The target is an ArnR1-like winged helix-turn-helix domain-containing protein from unclassified Thermoplasmata, and the sequence shown may be a single domain of it. The site centers on a helix that mixes aromatic and polar side chains, together with neighboring helices, loops and strands.

Target sequence: MIFGNKRSESEILLQILFTAEKDVKKTQLLHKSNISYTHFIKYFNFLLEKKLIEIKNENQLGTVYHITDKGKNILKDINKLLNQIN

Starting antibody Fv: VH: QVQLVESGGGVVRPGRSLRLSCAASGFTLSDYHMNWVRQAPGKGLEWVAYISSDGSKKYYRDSVKGRFTISRDDSKNTLYLQMNSLRTEDTAVYYCAREGLEDSPTGRYLAKIVVWGLGTTVTVSS VL: DIVMTQSPLSLSVTPGEPASISCRSSQSLQGVFVPDTVDWYLQKPGHSPQLLIYLTSKRASGVPDRFSGSGSGTEYTLKISRVEAEDVGVYYCMQEEDHRWTFGQGTKLEIK

Predicted starting complex, target first:
């Protein structure tokens, strides 16, 4: 292994945002991110606090989340940068 | 009611084996990562092992690696700790612990919860 | 490996008075965007541990607001604004990295 198993904060935050482009439950975000519950809580709460994701609806089956326009703009800027490098 | 109950502790001689069980009730074990934590008499808490919810990842403290195996049987809603080649320093109360998430009352953040079992005592002495 | 060091290891407090417990990490835990993953637990005599504080400063459900946590980098503090008899027990700080938990050695709180 060249770099080990650790991912940067930004890498994890972006993975959650990418997954949240679809309507998702928190368990789907957790599984895709492949991190501990404690680390997921800190990243998830940060994204909610900064309004990069938001609650779409809430029912007895669980809370559904979705990326905001602010979150989409961040992904667009990152994709634009990546395209310029490639 | 969410509850964790450990069993399988006892008194054994060094070099022997024990298998601890942690019976979960009030929730579906397969939804959660699980941990074992131990506490030697008069000492502090010490993390022992971790298993992911799907069982694909297992981590151990260095002092038990190769001797202890964490496992789960989700059909029985039960977590296990197989302890081989026991040493006197393994003497402790063993707890299973479940981390979890809950929505805050307003839904604006996730809150952390941790459920601990009651503990089971392992004594390793000659 | 990260080591969490608590001070004091023992604390005797008059009921109604404040208490403060420190926890120092051997390496900086500070993230760029998010709070540090430091928890505080209380183990009452004869009981299993219970979560008090997570993510440095967030109170767990049902924890009274006289408990507060703070800190960053290498220094973390649990404060109890007014100690009550039910607060007796051993307090542990804990950090988590890569699914591994590291506890401090504990601080025993007693009533004078």
């Amino acid at each position: 292994m060249i770099f080990g198993n650790k991912r940067s904060e930004s890498e994890i935050l972006l993975q959650i945002l990418f997954t949240a482009e679809k309507d998702v439950k928190k368990t789907q975000l957790l599984h895709k991110s492949n991190i501990s519950y404690t680390h997921f809580i800190k990243y998830f709460n940060f994204l909610l606090e900064k309004k990069l994701i938001e609650i779409k609806n809430e029912n007895q089956l669980g809370t559904v989340y979705h990326i905001t326009d602010k979150g989409k703009n961040i992904l667009k800027d990152i994709n634009k940068l990546l395209n310029q490098i490639n | 009611q969410v509850q964790l109950v450990e069993s399988g502790g006892g008194v054994v001689r060094p070099g022997r084996s024990l298998r601890l069980s942690c019976a979960a009730s009030g929730f579906t074990l397969s939804d959660y990562h699980m941990n074992w934590v131990r506490q030697a008499p008069g000492k502090g808490l010490e993390w022992v092992a971790y298993i992911s919810s799907d069982g694909s990842k297992k981590y151990y403290r260095d002092s038990v690696k190769g001797r202890f195996t964490i496992s789960r049987d989700d059909s029985k809603n039960t977590l296990y700790l197989q302890m081989n080649s026991l040493r006197t320093e393994d003497t402790a109360v063993y707890y299973c612990a479940r981390e979890g998430l809950e929505d805050s009352p307003t839904g604006r953040y996730l809150a952390k919860i941790v459920v601990w079992g009651l503990g089971t005592t392992v004594t390793v002495s000659s | 490996d990260i080591v969490m060091t608590q001070s004091p290891l023992s604390l005797s407090v008059t009921p109604g008075e404040p208490a403060s417990i420190s926890c120092r990490s051997s390496q900086s835990l500070q993230g760029v965007f998010v709070p540090d993953t430091v928890d505080w637990y209380l183990q009452k005599p004869g009981h299993s541990p219970q979560l008090l504080i997570y993510l440095t400063s967030k109170r767990a459900s049902g924890v009274p607001d006289r408990f507060s946590g703070s800190g960053s980098g290498t220094e973390y503090t649990l404060k109890i604004s007014r100690v009550e008899a039910e607060d007796v027990g051993v307090y542990y700080c804990m950090q988590e990295e890569d699914h591994r938990w590291t506890f401090g050695q504990g601080t025993k709180l007693e009533i004078k």

All structures, and all gains, losses and neutral effects, are computational estimates rather than measurements. Numbering is sequential along each chain. Binder residues are labeled heavy or light, and unlabeled residues belong to the target. Each trial edits the incumbent, the best design so far.

## Trial 1: heavy R108I

Introducing heavy R108I leaves predicted affinity essentially unchanged. The arginine, in CDR-H3, only grazes target L48, and isoleucine grazes L48 and I55. A hydrophobic side chain suits these neighbors but apparently engages them too lightly to matter. The starting design remains the incumbent.

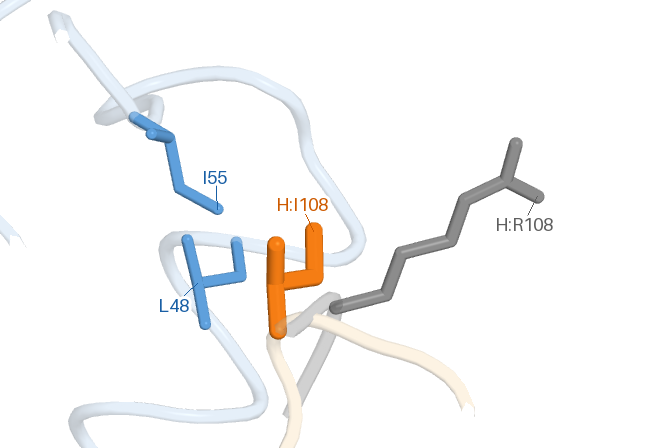
Heavy R108I beside target L48 and I55, with the old side chain gray, the new one orange and target residues blue. The close-ups each come from a single predicted structure, whose polar contacts are dashed; some don't hold up in repeat predictions, and the text doesn't count them.

## Trial 2: heavy A111E/light D98N

With heavy A111E/light D98N, the complex is predicted to be about as stable as before. Either residue at heavy 111 merely brushes I41. In CDR-L3, asparagine gives up the aspartate's salt bridge to K6, and light L55 also loses its packing against I41. The bridge appears dispensable, and neither edit is kept.

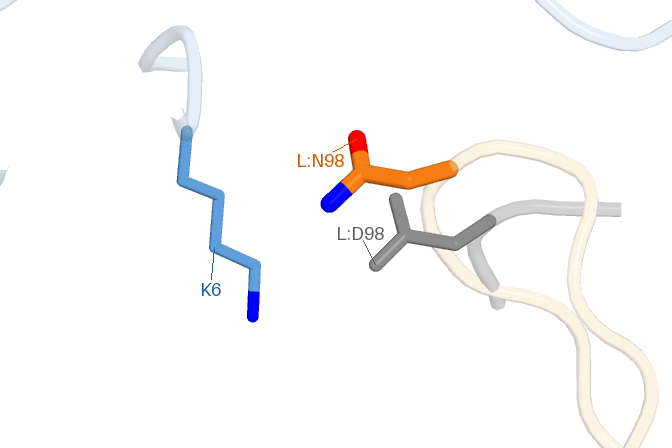
Light D98N beside target K6.

## Trial 3: heavy L101K/light G31A

Swapping in heavy L101K/light G31A gives a weaker predicted binder. Heavy L101 in CDR-H3 rests against K26, F40 and I41, whereas light G31 in CDR-L1 hardly reaches E9. The variant cannot be placed reliably, so its contacts are unknown. Lysine may be unwelcome in a hydrophobic patch beside another lysine, but the edits are not separated. Both are dropped.

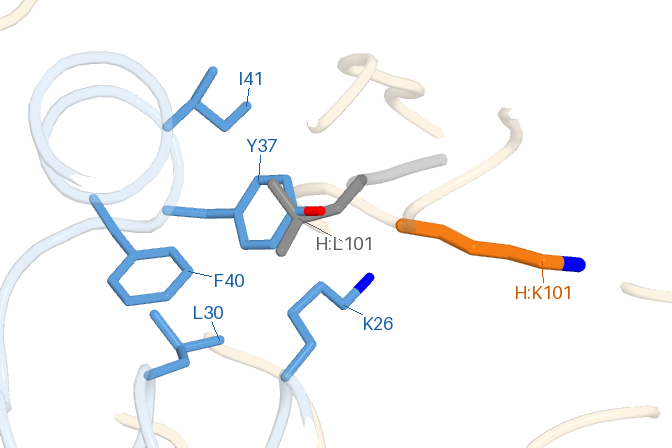
Heavy L101K with target K26, L30, Y37, F40 and I41.

## Trial 4: heavy H33I

Introducing heavy H33I makes little difference to computed affinity. Isoleucine preserves this CDR-H1 position's contact with Y37 and adds S36, while heavy D103 loses its hydrogen bonds to T63 and Y65. Gain and loss may cancel, and the incumbent stands.

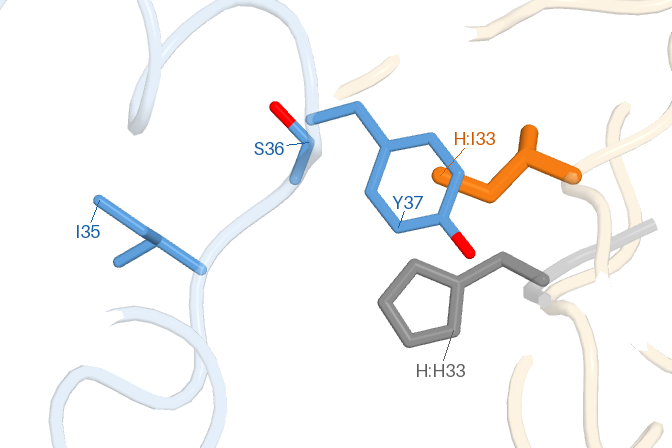
Heavy H33I beside target I35, S36 and Y37.

## Trial 5: light F33L

If the binder acquires light F33L, the modelled complex is about equally stable. Leucine retains the CDR-L1 backbone hydrogen bond to E9 and the packing against E9 and L13, but loses F46. An aromatic ring thus seems unnecessary here. The edit is not kept.

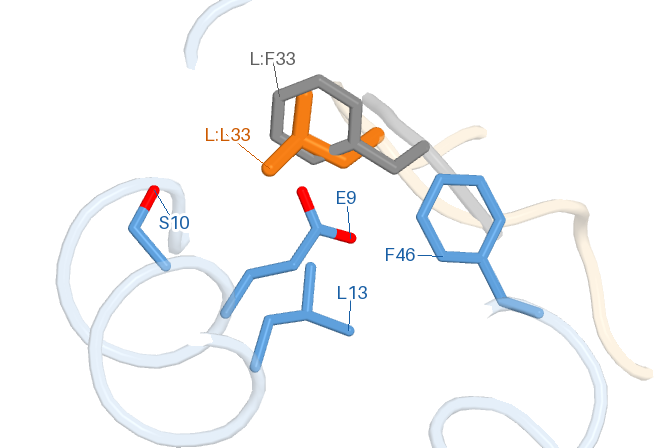
Light F33L with target E9, S10, L13 and F46.

## Trial 6: heavy D31P/light D98T

With heavy D31P/light D98T swapped in, the design is expected to bind much like the incumbent. Heavy 31 in CDR-H1 hydrogen-bonds to Y37 through its backbone, and proline preserves that bond. Threonine at light 98 only skims K6 and H39, so the K6 salt bridge again disappears without evident net cost. Neither edit is retained.

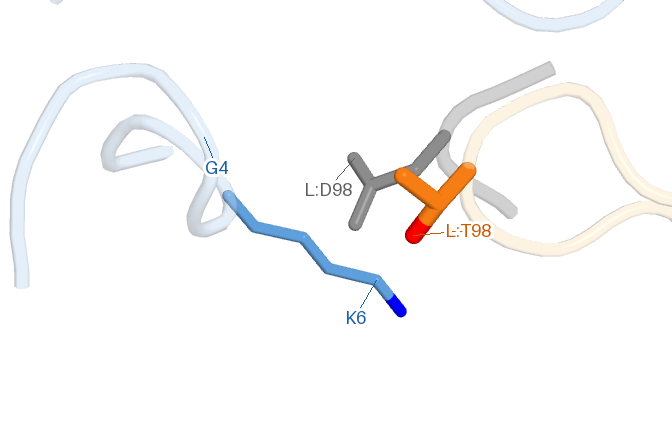
Light D98T beside target G4 and K6.

## Trial 7: heavy H33L/heavy L110E

Introducing heavy H33L/heavy L110E leaves predicted affinity about level. Leucine at heavy 33 contacts S36 instead of Y37. Glutamate at heavy 110, in CDR-H3, trades packing against F40 and F44 and a backbone hydrogen bond to N45 for a salt bridge with K26.

The pose shifts: heavy D103 loses its bonds to K26, T63 and Y65, while heavy S53 and heavy D54 gain hydrogen bonds to N34. This rearrangement may offset the lost hydrophobic contact. The incumbent stands.

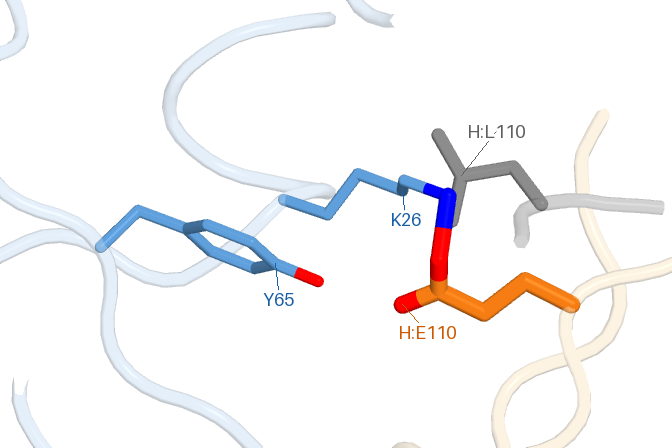
Heavy L110E with target K26 and Y65, the old binder overlaid on the new pose.

## Trial 8: heavy G107K

Once the binder acquires heavy G107K, the complex is predicted to be more stable. Glycine at this CDR-H3 position scarcely reaches I55 and Y65. Lysine lies against the strand residues I55 and E58 and forms a salt bridge with E58, so both its length and its charge probably help. Light D36 also gains a salt bridge to K42. This design becomes the incumbent.

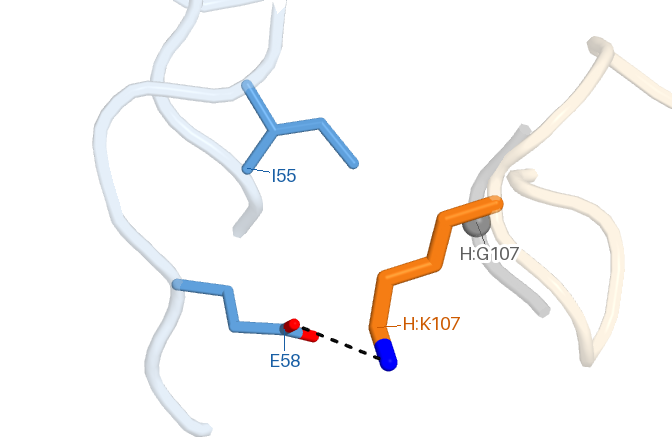
Heavy G107K beside target I55 and E58.

## Trial 9: light V32E/light E96D

Swapping in light V32E/light E96D weakens predicted binding. Light 32 in CDR-L1 keeps its backbone hydrogen bond to E9, but now brings a like charge near it. Aspartate at light 96 in CDR-L3 keeps the hydrogen bond to S36, adding T38 packing and a backbone bond to H39. Elsewhere, light V34 loses a backbone bond to E9, and light D36 its bridge to K42. Either edit could be responsible, and both are dropped.

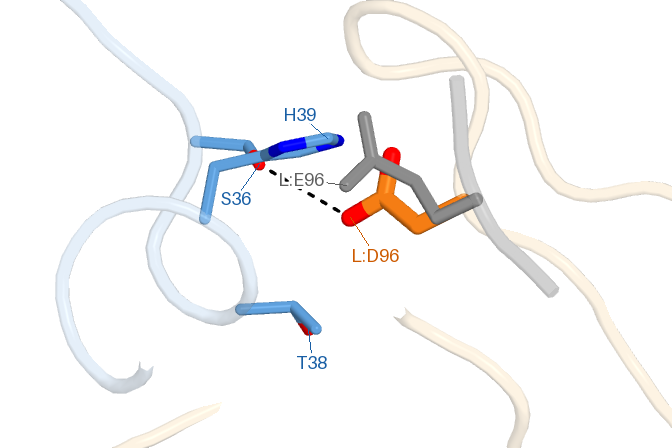
Light E96D with target S36, T38 and H39.

## Trial 10: light V32F/light P35D

Introducing light V32F/light P35D has no clear effect on computed affinity. Phenylalanine keeps the backbone bond to E9 and adds contact with K6, while light 35 stays at the fringe of K42 despite its new negative charge. Heavy L110 loses its packing against I41. Neither CDR-L1 edit is kept.

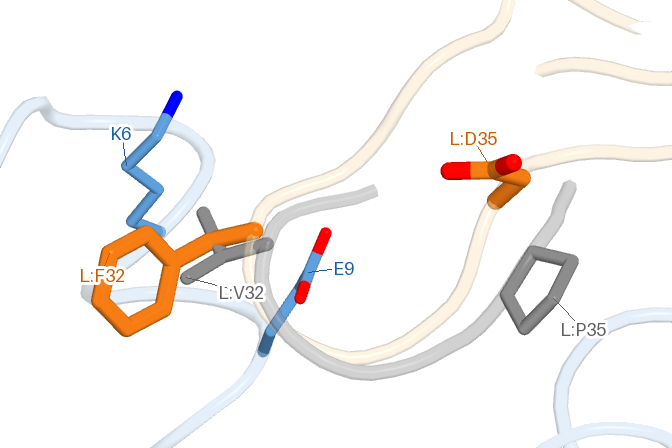
Light V32F/light P35D with target K6 and E9.

## Trial 11: heavy K57L/heavy E99F

With heavy K57L/heavy E99F, the modelled complex is less stable. Heavy 57 in CDR-H2 only brushes N34 before and after. Heavy E99 in CDR-H3 lies against Y37 and hydrogen-bonds to T38, whereas phenylalanine cannot make that side-chain bond and just grazes Y37.

The loop gains backbone bonds to K26 and T63 and contact with L48, but heavy L101 loses K26 and F40. Disruption of this central patch is a plausible cause, although neither edit is tested alone. Both are dropped.

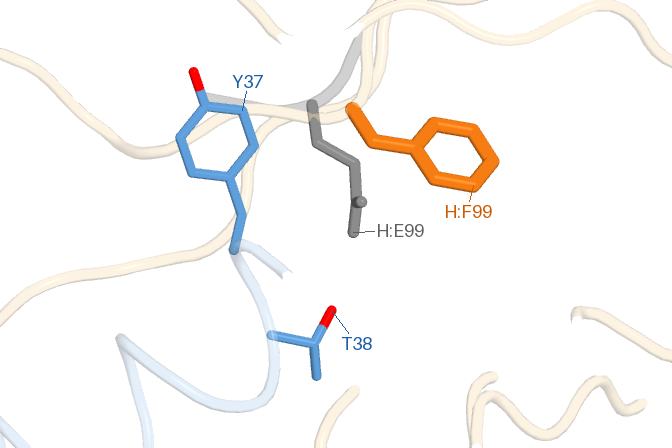
Heavy E99F beside target Y37 and T38.

## Trial 12: light T37V

Swapping in light T37V gives predicted binding similar to the incumbent's. Threonine in CDR-L1 sits loosely by T38 and K42, while the similarly sized, nonpolar valine settles against T38, H39 and K42. Light F33 trades E9 packing for F46, light V34 loses its bond to E9, and light D36 its bridge to K42. These changes may balance, and the edit is set aside.

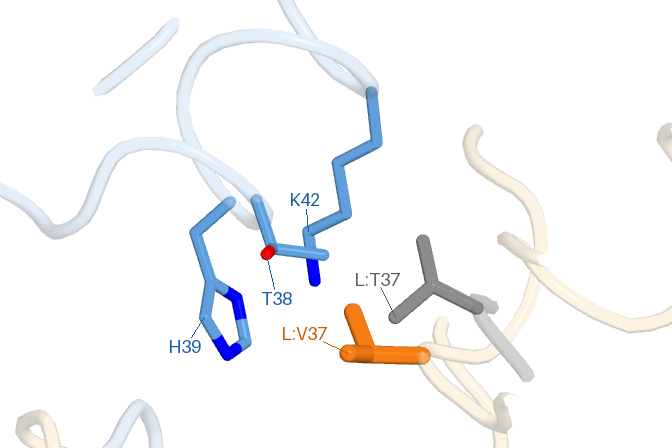
Light T37V with target T38, H39 and K42.

## Trial 13: heavy L110H/light P35A

Introducing heavy L110H/light P35A lowers predicted affinity. Histidine still meets K26 and F44 and hydrogen-bonds to K26 and Y65, but loses F40, I41 and the backbone bond to N45. Heavy D103 loses its own bond to Y65, and light 35 remains marginal to K42.

Reduced hydrophobic packing may contribute, although glutamate at heavy 110 is tolerated in the shifted pose of trial 7. Removing proline could also loosen CDR-L1. Both edits are dropped.

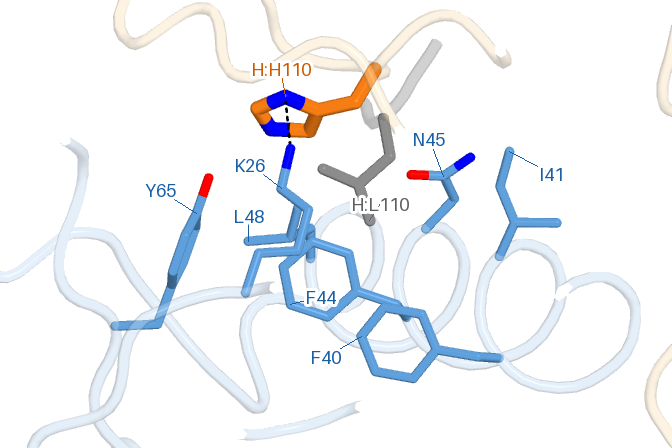
Heavy L110H with target K26, F40, I41, F44, N45 and Y65.

## Trial 14: light E96D

If the binder acquires light E96D alone, the complex is predicted to be less stable. The shorter acid again keeps S36 and gains contact with T38 and H39, and light F33 gains F46. Light D36 loses its bridge to K42, but that also happens in the neutral trial 12, so the contacts do not explain the decline. The edit could account for trial 9 and is rejected.

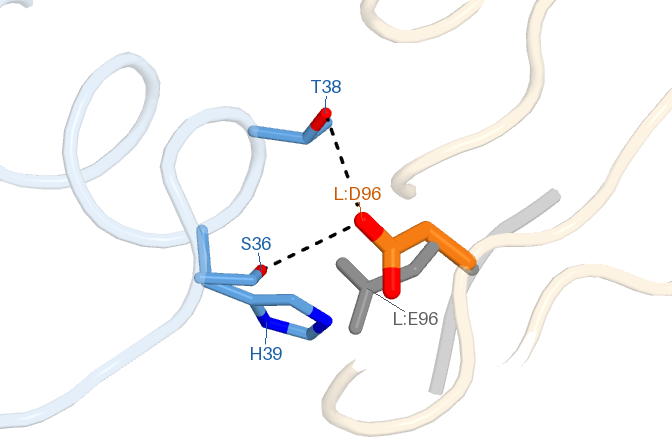
Light E96D beside target S36, T38 and H39.

## Trial 15: heavy L101M/light T37V

Swapping in heavy L101M/light T37V yields a stronger predicted binder. Methionine keeps the leucine's contacts with K26, Y37, F40 and I41 and extends to L30, while valine again meets T38, H39 and K42. Among other changes, heavy K112 gains packing against T38 and light E96 a hydrogen bond to H39, while light D36 loses its bridge.

Because light T37V alone is neutral, the longer, flexible methionine probably supplies the gain, perhaps in concert with valine. Both edits enter the incumbent.

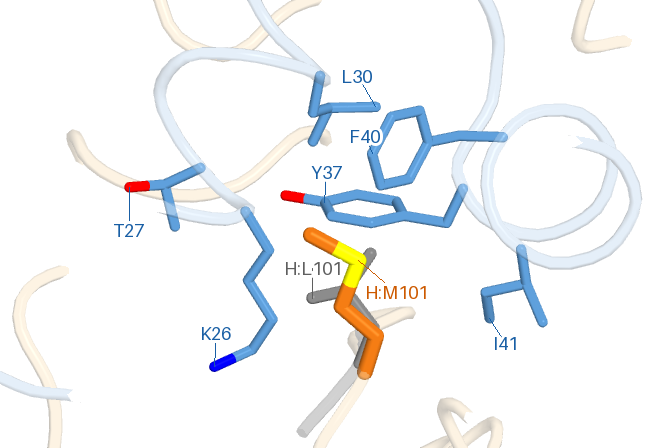
Heavy L101M with target K26, T27, L30, Y37, F40 and I41.

## Trial 16: heavy H33D/light G31S

Introducing heavy H33D/light G31S greatly increases predicted affinity. Aspartate retains the histidine's packing against Y37 and adds a backbone hydrogen bond with it. Serine only brushes E9 and K42, although neighboring light V32 now rests against E9. Heavy D31 loses its bond to Y37, heavy K107 its bridge to E58, and light E96 a hydrogen bond to H39.

A better-placed bond at Y37 or a less flexible CDR-L1 could underlie the gain, but neither edit is isolated. Both are kept.

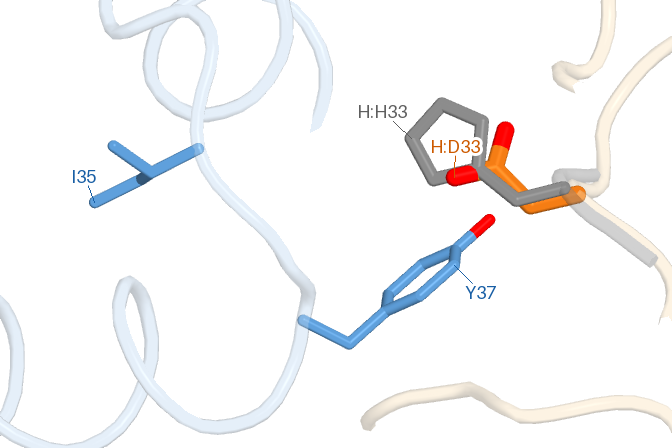
Heavy H33D beside target I35 and Y37.

## Final design and target preferences

The best design carries heavy H33D/L101M/G107K and light G31S/T37V. It is predicted to bind far better than the start, with a confidently modelled interface.

Final sequence: VH: QVQLVESGGGVVRPGRSLRLSCAASGFTLSDYDMNWVRQAPGKGLEWVAYISSDGSKKYYRDSVKGRFTISRDDSKNTLYLQMNSLRTEDTAVYYCAREGMEDSPTKRYLAKIVVWGLGTTVTVSS VL: DIVMTQSPLSLSVTPGEPASISCRSSQSLQSVFVPDVVDWYLQKPGHSPQLLIYLTSKRASGVPDRFSGSGSGTEYTLKISRVEAEDVGVYYCMQEEDHRWTFGQGTKLEIK

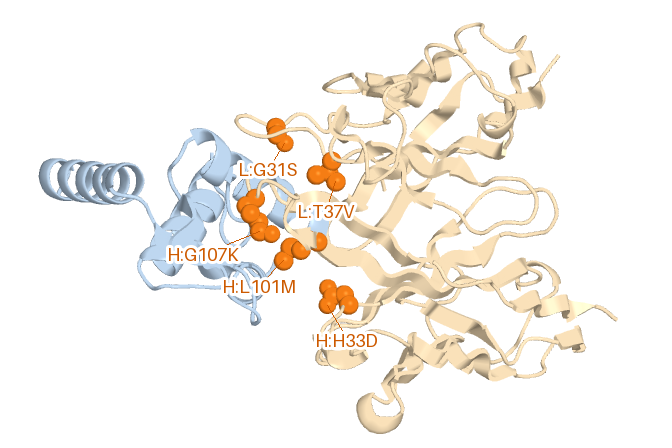
The final complex, with the target pale blue, the binder pale orange and side chains that differ from the start as orange spheres.

The predictions favor a CDR-H3 that covers target F40, I41 and their neighbors with nonpolar side chains, methionine at heavy 101 and leucine at heavy 110. Lysine at heavy 107 extends coverage to I55 and E58, although its salt bridge does not persist. Polar partners surround this core: heavy D33 at Y37 (favored together with light S31), heavy E99 and heavy K112 at T38, and heavy D103 at K26, T63 and Y65.

On the light chain, they favor backbone bonds from CDR-L1 to E9, nonpolar residues at light 33, 34 and 37, and glutamate at light 96 facing S36. The tested changes at heavy 108 and light 98 appear to matter little. The clearest edit to avoid is shortening light E96 to aspartate. Lysine at heavy 101, phenylalanine at heavy 99 and histidine at heavy 110 also look unfavorable, though only on the evidence of paired edits.